The target is an ESAT-6-like protein from Corynebacterium.

Target sequence: MIQYNFATIAQASVDIRTTSSNINSTLDQLKSDIAPMTAEWEGESSAAYQDAQRRWDNAAAELNTVLQSVARAVEDANSRMSQINTSAANSWA

Starting binder: DKKKKDKQPKKINRILKKQFVKIFKKYDDDIEKEVRKVDKELDSVMSQVLDPETYKELRKEVKKLLDRALKKFEKIILELEEEVEEEEEEEEEE

Predicted structure:
Amino acid sequence: MIQYNFATIAQASVDIRTTSSNINSTLDQLKSDIAPMTAEWEGESSAAYQDAQRRWDNAAAELNTVLQSVARAVEDANSRMSQINTSAANSWA
Amino acid sequence: DKKKKDKQPKKINRILKKQFVKIFKKYDDDIEKEVRKVDKELDSVMSQVLDPETYKELRKEVKKLLDRALKKFEKIILELEEEVEEEEEEEEEE
């Protein structure tokens, strides 16, 4: 009856947290891809791209903060639905 | 050594900067794809657990925040592209 909604909501929370993890992995991979290029670039001309990477890291942290808040909102909603289902099952007995 | 920085061919510096832009664009595409999966799942899930008015407002704010964050990646890329174009023009004058 309500179990379809439970599974769907639980999967959505998992997917959002997976997205956050994938974004962190993407950031790590970007740093790895850039590292050899920054080594070739010494001095002042590399500073603009170091600044771009720092701004990218900040944007990624902001995005992850938003995703964590969304995942928590989904988890909180799922917990409320679980409590409702448990109460209904108990009253049935 | 100053030759590595100021006396290096400006052509090589421009090539490296274009490669940086390519790398940022690749990972921006990957991040956007991941966030779009969240958008789609929110449409189907949160409407089931929240009243329609609360869901509508929450979903609107979430989309606004996600879009704003994604635009910051795009702005970084655009600014880097502009720097490459400006450096090409300055190199032609020198």
């Amino acid at each position: 009856m309500i179990q379809y909604n439970f599974a769907t909501i639980a999967q959505a929370s998992v997917d959002i947290r997976t997205t956050s993890s994938n974004i962190n992995s993407t950031l790590d991979q970007l740093k790895s891809d850039i590292a050899p290029m920054t080594a070739e670039w010494e001095g002042e001309s590399s500073a603009a791209y170091q600044d771009a990477q720092r701004r990218w890291d900040n944007a990624a942290a902001e995005l992850n903060t938003v995703l964590q808040s969304v995942a928590r909102a989904v988890e909180d909603a799922n917990s409320r639905m679980s409590q409702i289902n448990t109460s209904a099952a108990n009253s049935w007995a | 050594d100053k030759k590595k920085k100021d006396k290096q061919p400006k052509k090589i510096n421009r090539i490296l900067k274009k490669q940086f832009v390519k790398i940022f664009k690749k990972y921006d595409d990957d991040i956007e794809k991941e966030v779009r999966k969240v958008d789609k799942e929110l449409d189907s899930v949160m409407s089931q657990v929240l009243d329609p008015e609360t869901y509508k407002e929450l979903r609107k704010e979430v989309k606004k925040l996600l879009d704003r964050a994604l635009k910051k990646f795009e702005k970084i890329i655009l600014e880097l592209e502009e720097e490459v174009e400006e450096e090409e023009e300055e190199e032609e004058e020198e």

All structures and binding effects here are computed predictions that only experiments could confirm.

## Variant 1: positions 13, 72 and 73

N13->Y/K72->N/F73->V is expected to reduce affinity sharply. In the starting binder, N13 hydrogen-bonds to target W41, K72 forms a salt bridge with target E62, and F73 rests against target W56, A59, A60 and L63. The variant cannot be placed reliably on the target, so disruption of these contacts is only a plausible cause.

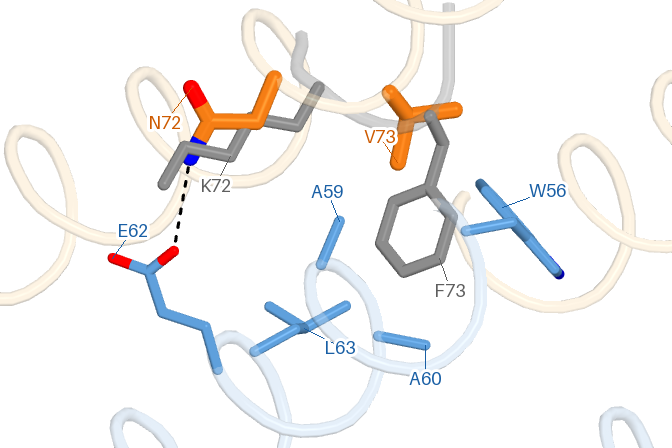
Binder changes F73->V/K72->N near target W56, E62 and L63, with old side chains gray, new ones orange and target residues blue. In every panel, a dashed line is a polar contact in that particular model; some don't hold up in repeat predictions, and the text doesn't count them.

## Variant 2: positions 16, 23 and 66

L16->F/I23->Y/L66->Y is expected to leave affinity about the same. The rings at binder positions 16 and 23 keep their predecessors' partners around target M37, and F16 also reaches target E40. Binder Y66 loses target V66 and only grazes target L63. The extra bulk seems tolerated, but the starting design remains the running best.

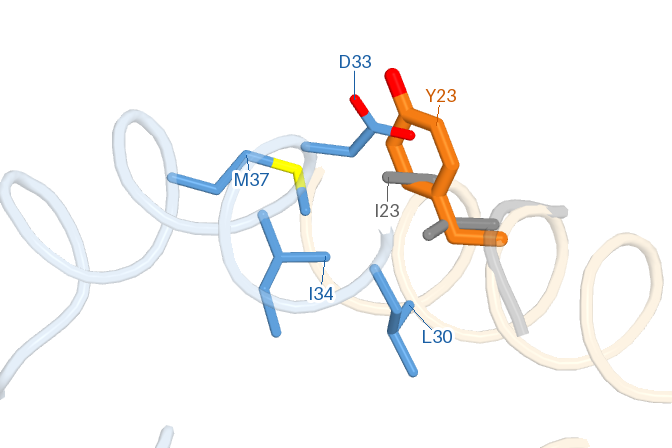
Binder change I23->Y beside target D33, I34 and M37.

## Variant 3: position 4

With K4->I, predicted affinity holds steady. The binder's lysine only brushes target E42, and isoleucine finds no lasting partner, so there is probably little to gain or lose here.

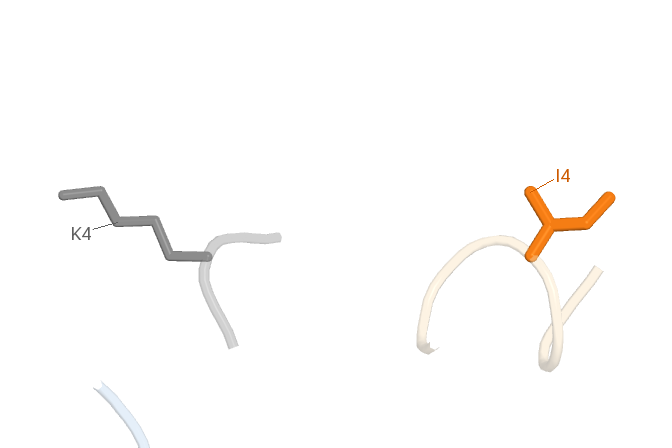
Binder change K4->I, with the old binder overlaid on the new pose and no target residue close enough to draw.

## Variant 4: positions 42 and 80

L42->W/L80->Y is expected to reduce affinity. Binder W42 reaches target V74 as well as V70, but binder Y80 gives up target Y49. Binder N13 and K17 also lose hold of target W41, suggesting that the larger rings add local contact at the expense of the wider fit.

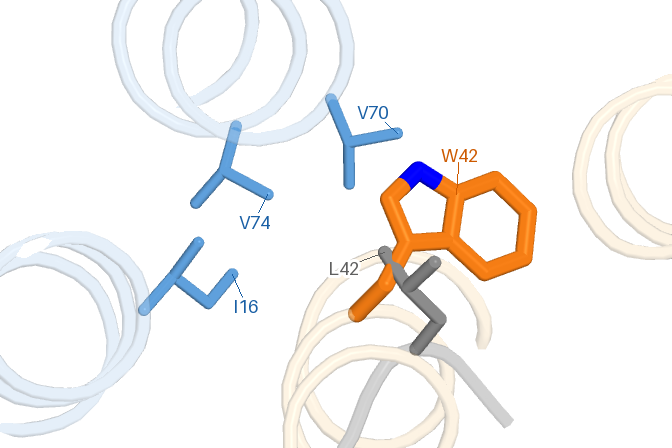
Binder change L42->W near target I16, V70 and V74.

## Variant 5: positions 17 and 34

Reduced affinity is also expected from K17->Y/E34->S. Binder K17 originally lies against target W41 and Y49, while binder E34 hydrogen-bonds to target N22. The new complex is too uncertain to show what replaces those contacts or which change is costly.

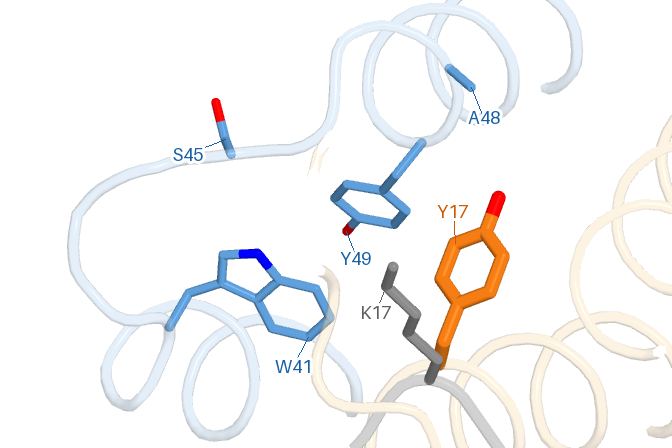
Binder change K17->Y near target W41, S45 and Y49.

## Variant 6: positions 23 and 45

I23->E/V45->M is expected to reduce affinity. Binder M45 keeps target I9 and A12 and adds T8 and V74. Binder E23, however, loses the isoleucine's packing against target I34 and M37 and puts a negative charge beside target D33. That lost packing and repulsion may outweigh the methionine's longer reach.

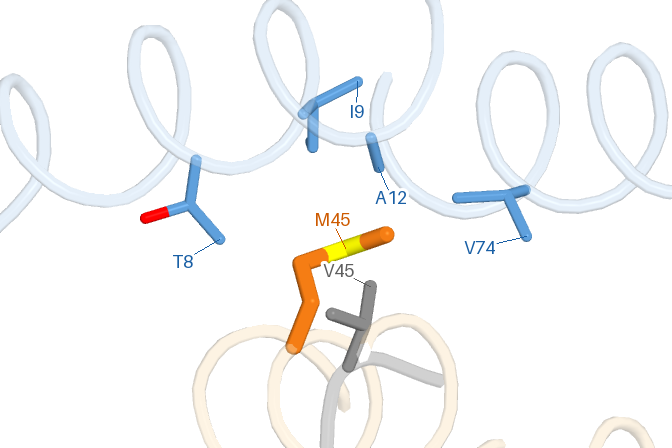
Binder change V45->M among target T8, I9, A12 and V74.

## Variant 7: position 34

E34->Q is expected to enhance affinity, and it becomes the running best. The binder side chain keeps its size, sheds its charge and moves its hydrogen bond from target N22 to T26. An amide can both donate and accept hydrogen bonds, which may suit this uncharged polar patch. Elsewhere, some packing is lost, while binder L42 picks up target I16.

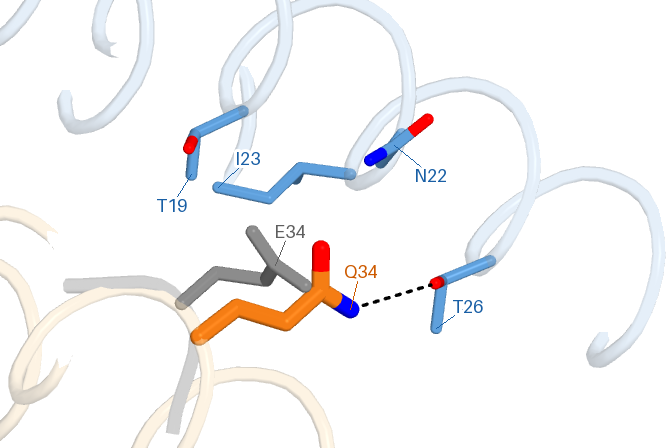
Binder change E34->Q beside target N22 and T26.

## Variant 8: positions 20 and 69

Adding F20->Y/A69->P is expected to enhance affinity, and both changes are carried forward. Binder Y20 keeps an aromatic ring against target I34, M37, W41 and Y49. Binder P69 touches target E62 and L63, where alanine meets only L63. Proline usually strains a helix, and these modest contact differences do not reveal which change helps.

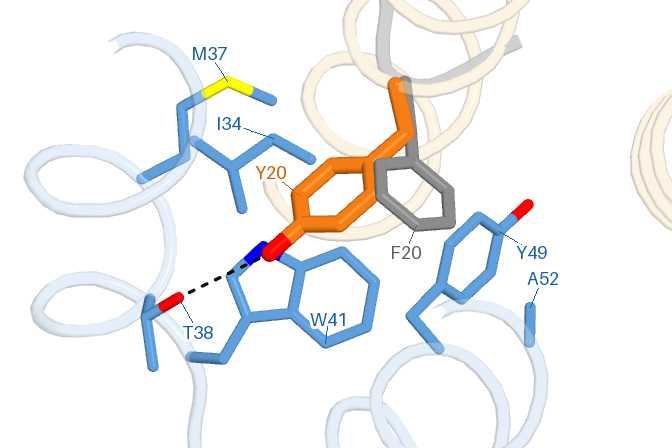
Binder change F20->Y among target I34, M37, W41 and Y49.

## Variant 9: positions 16, 20 and 80

L16->E/Y20->N/L80->V is expected to reduce affinity greatly. In the running best, these binder residues cover a largely hydrophobic surface that includes target M37, W41 and Y49. No dependable arrangement emerges for the variant, but charged or smaller side chains would plausibly cover that surface poorly.

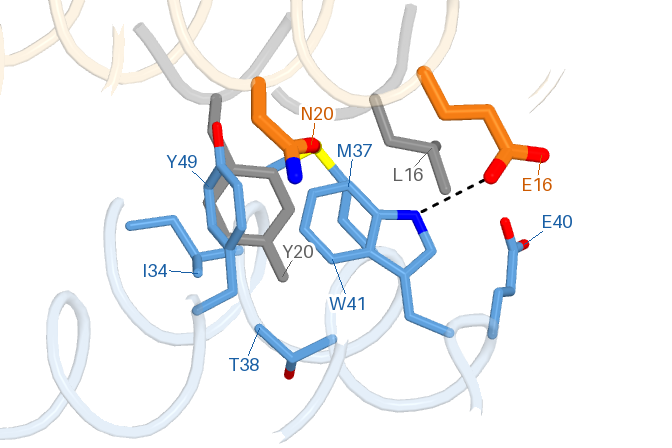
Binder changes Y20->N/L16->E near target M37, E40, W41 and Y49.

## Variant 10: positions 19, 48 and 69

The expected effect of Q19->M/Q48->D/P69->H is reduced affinity. Binder position 19 stays against target M37, but position 48 loses a backbone hydrogen bond with target Y4. Binder H69 meets target V66 instead of E62 and L63, and the salt bridge from binder R68 to target E62 disappears. Any of these losses could contribute.

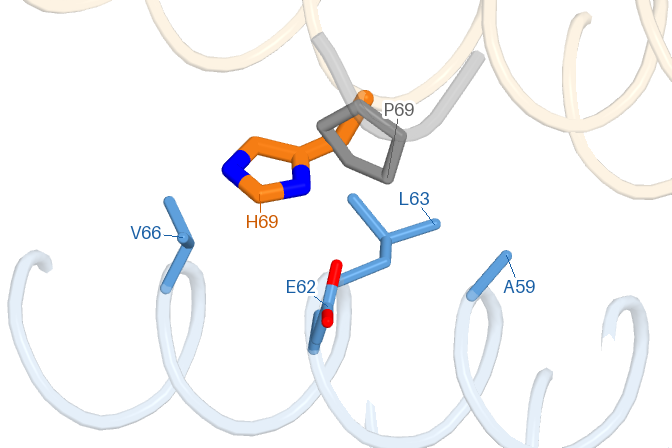
Binder change P69->H near target E62, L63 and V66.

## Variant 11: position 66

L66->P is expected to make little difference to affinity and is not kept. Proline gives up the leucine's contact with target V66, while new contacts appear elsewhere, including binder F24 with target A52. Together with variant 2, this suggests that the leucine's packing is dispensable.

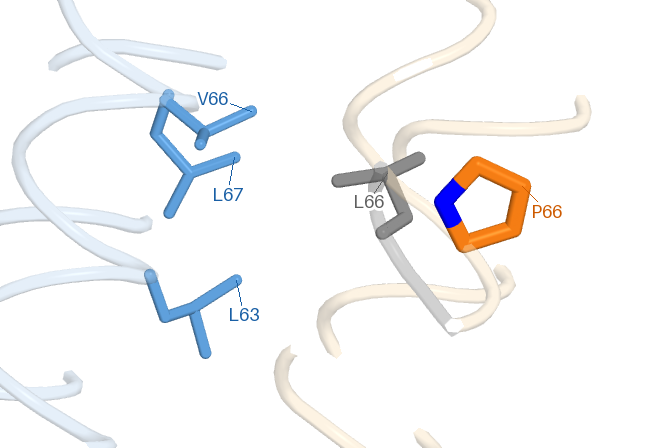
Binder change L66->P near target L63, V66 and L67.

## Variant 12: positions 13, 20 and 24

A large reduction in affinity is expected for N13->S/Y20->F/F24->D. Binder position 13 loses a hydrogen bond to target S45, and position 20 loses target M37 and W41. Binder D24 still touches target W56 but leaves L30 and I34. Because the starting design already accommodates F20, the charge on this hydrophobic patch is a likelier culprit, though it is not tested alone.

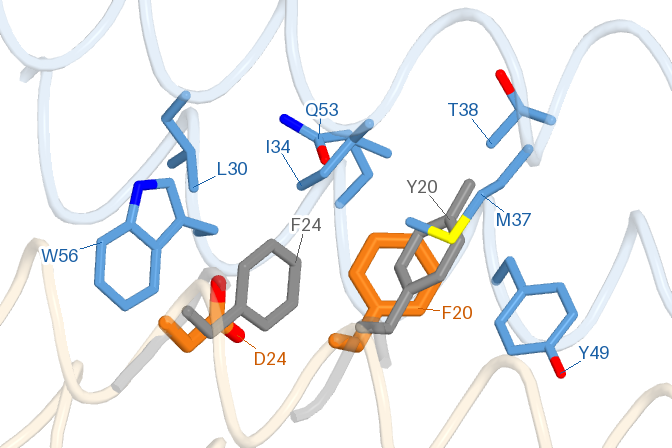
Binder changes Y20->F/F24->D near target L30, I34, Y49 and W56.

## Variant 13: position 73

F73->M is expected to enhance affinity and joins the running best. Methionine touches the same target residues as phenylalanine: W56, A59 and A60. New hydrogen bonds form nearby, from binder Y20 to target Q53 and from binder D28 to target W56. The flexible hydrophobic chain may let the helices settle more comfortably around that tryptophan.

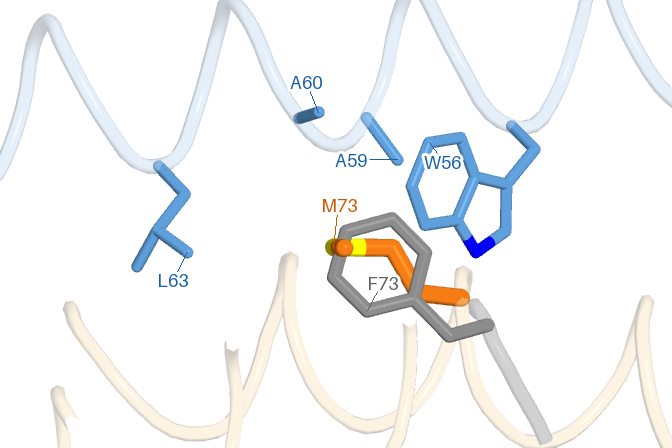
Binder change F73->M beside target W56, A59 and A60.

## Variant 14: positions 49, 68 and 84

Predicted affinity is essentially unchanged by V49->I/R68->V/V84->R, so the running best stands. Binder I49 keeps target I9 but loses Y4, and binder position 84 still only skims target Y49. Removing binder R68 breaks its salt bridge with target E62, which suggests that this pairing is not essential.

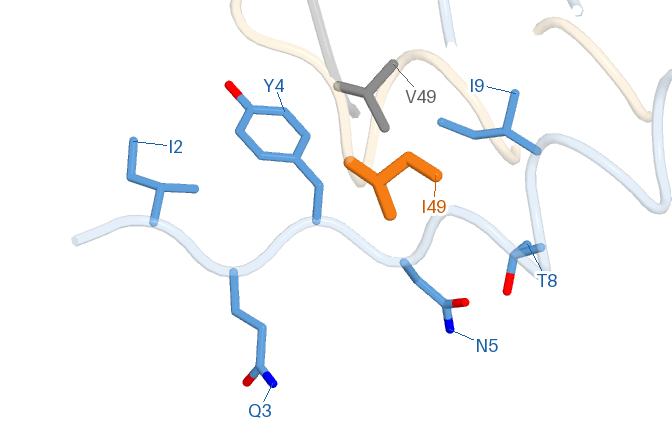
Binder change V49->I near target Y4, N5 and I9.

## Variant 15: positions 16, 76 and 83

L16->I/I76->E/E83->L is expected to enhance affinity, and all three changes are kept. Binder I16 stays on target M37 and trades W41 for E40. Binder E76 still lies along target R55 and W56, and takes over the salt bridge to R55 from binder E79. Binder L83 nestles against target A48 and Y49, where glutamate makes hardly any contact. Both the charge pairing and the added hydrophobic cover could help, but their effects cannot be separated.

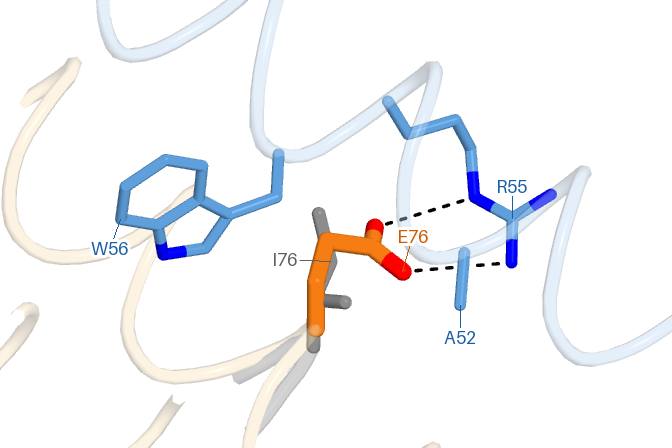
Binder change I76->E beside target A52, R55 and W56.

## Variant 16: position 13

N13->M is expected to leave affinity much as it is, and it is not adopted. The binder side chain swaps contact with target W41 for contact with target E40, apparently an even trade.

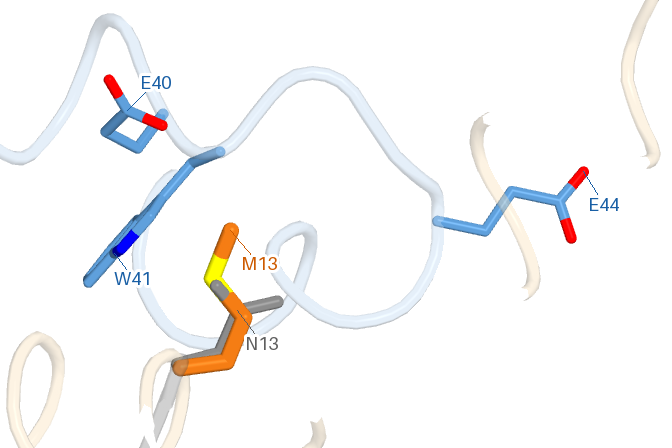
Binder change N13->M near target E40, W41 and E44.

## What the predictions favor

The best design overall is variant 15, which carries L16->I/F20->Y/E34->Q/A69->P/F73->M/I76->E/E83->L. Its interface is confidently modelled, and its predicted affinity is far above that of the starting binder.

Final binder: DKKKKDKQPKKINRIIKKQYVKIFKKYDDDIEKQVRKVDKELDSVMSQVLDPETYKELRKEVKKLLDRPLKKMEKEILELEELVEEEEEEEEEE

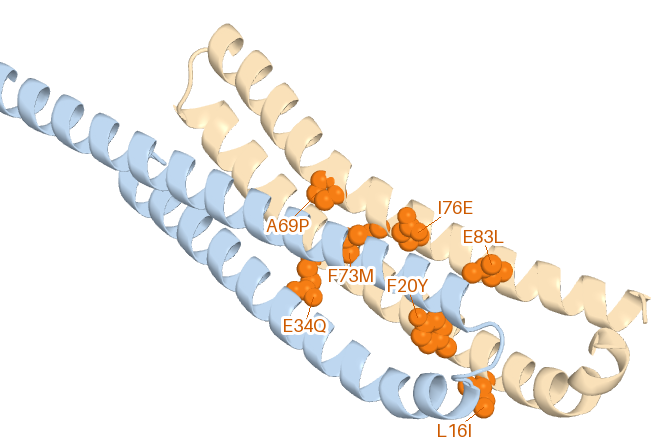
The final complex, with the target pale blue, the binder pale orange and side chains that differ from the start shown as orange spheres.

The predictions favor a pair of binder helices that cover the target's long hydrophobic face, especially around I34, M37, W41, Y49 and W56. On the first helix, that means aromatic rings at binder positions 20 and 24, flanked by hydrophobic side chains at 16 and 23. On the second, methionine is preferred to phenylalanine at 73, beside target W56, and the best design covers target Y49 with leucines at 80 and 83.

Around this core, the favored polar residues match their neighbors: neutral glutamine at binder position 34 near target T26, and glutamate at 76 beside target R55. Among the retained changes, only E34->Q and F73->M show a predicted benefit in isolation. Binder positions 4 and 66 appear forgiving, and 13 accepts methionine.

The predictions argue against small polar or acidic residues at binder positions 16, 20 and 24, a negative charge at 23 next to target D33, and larger rings at 42 and 80 together. Each of these warnings comes from combined changes, but collectively they favor keeping the hydrophobic core covered with side chains that fit, since extra bulk brings no reliable gain.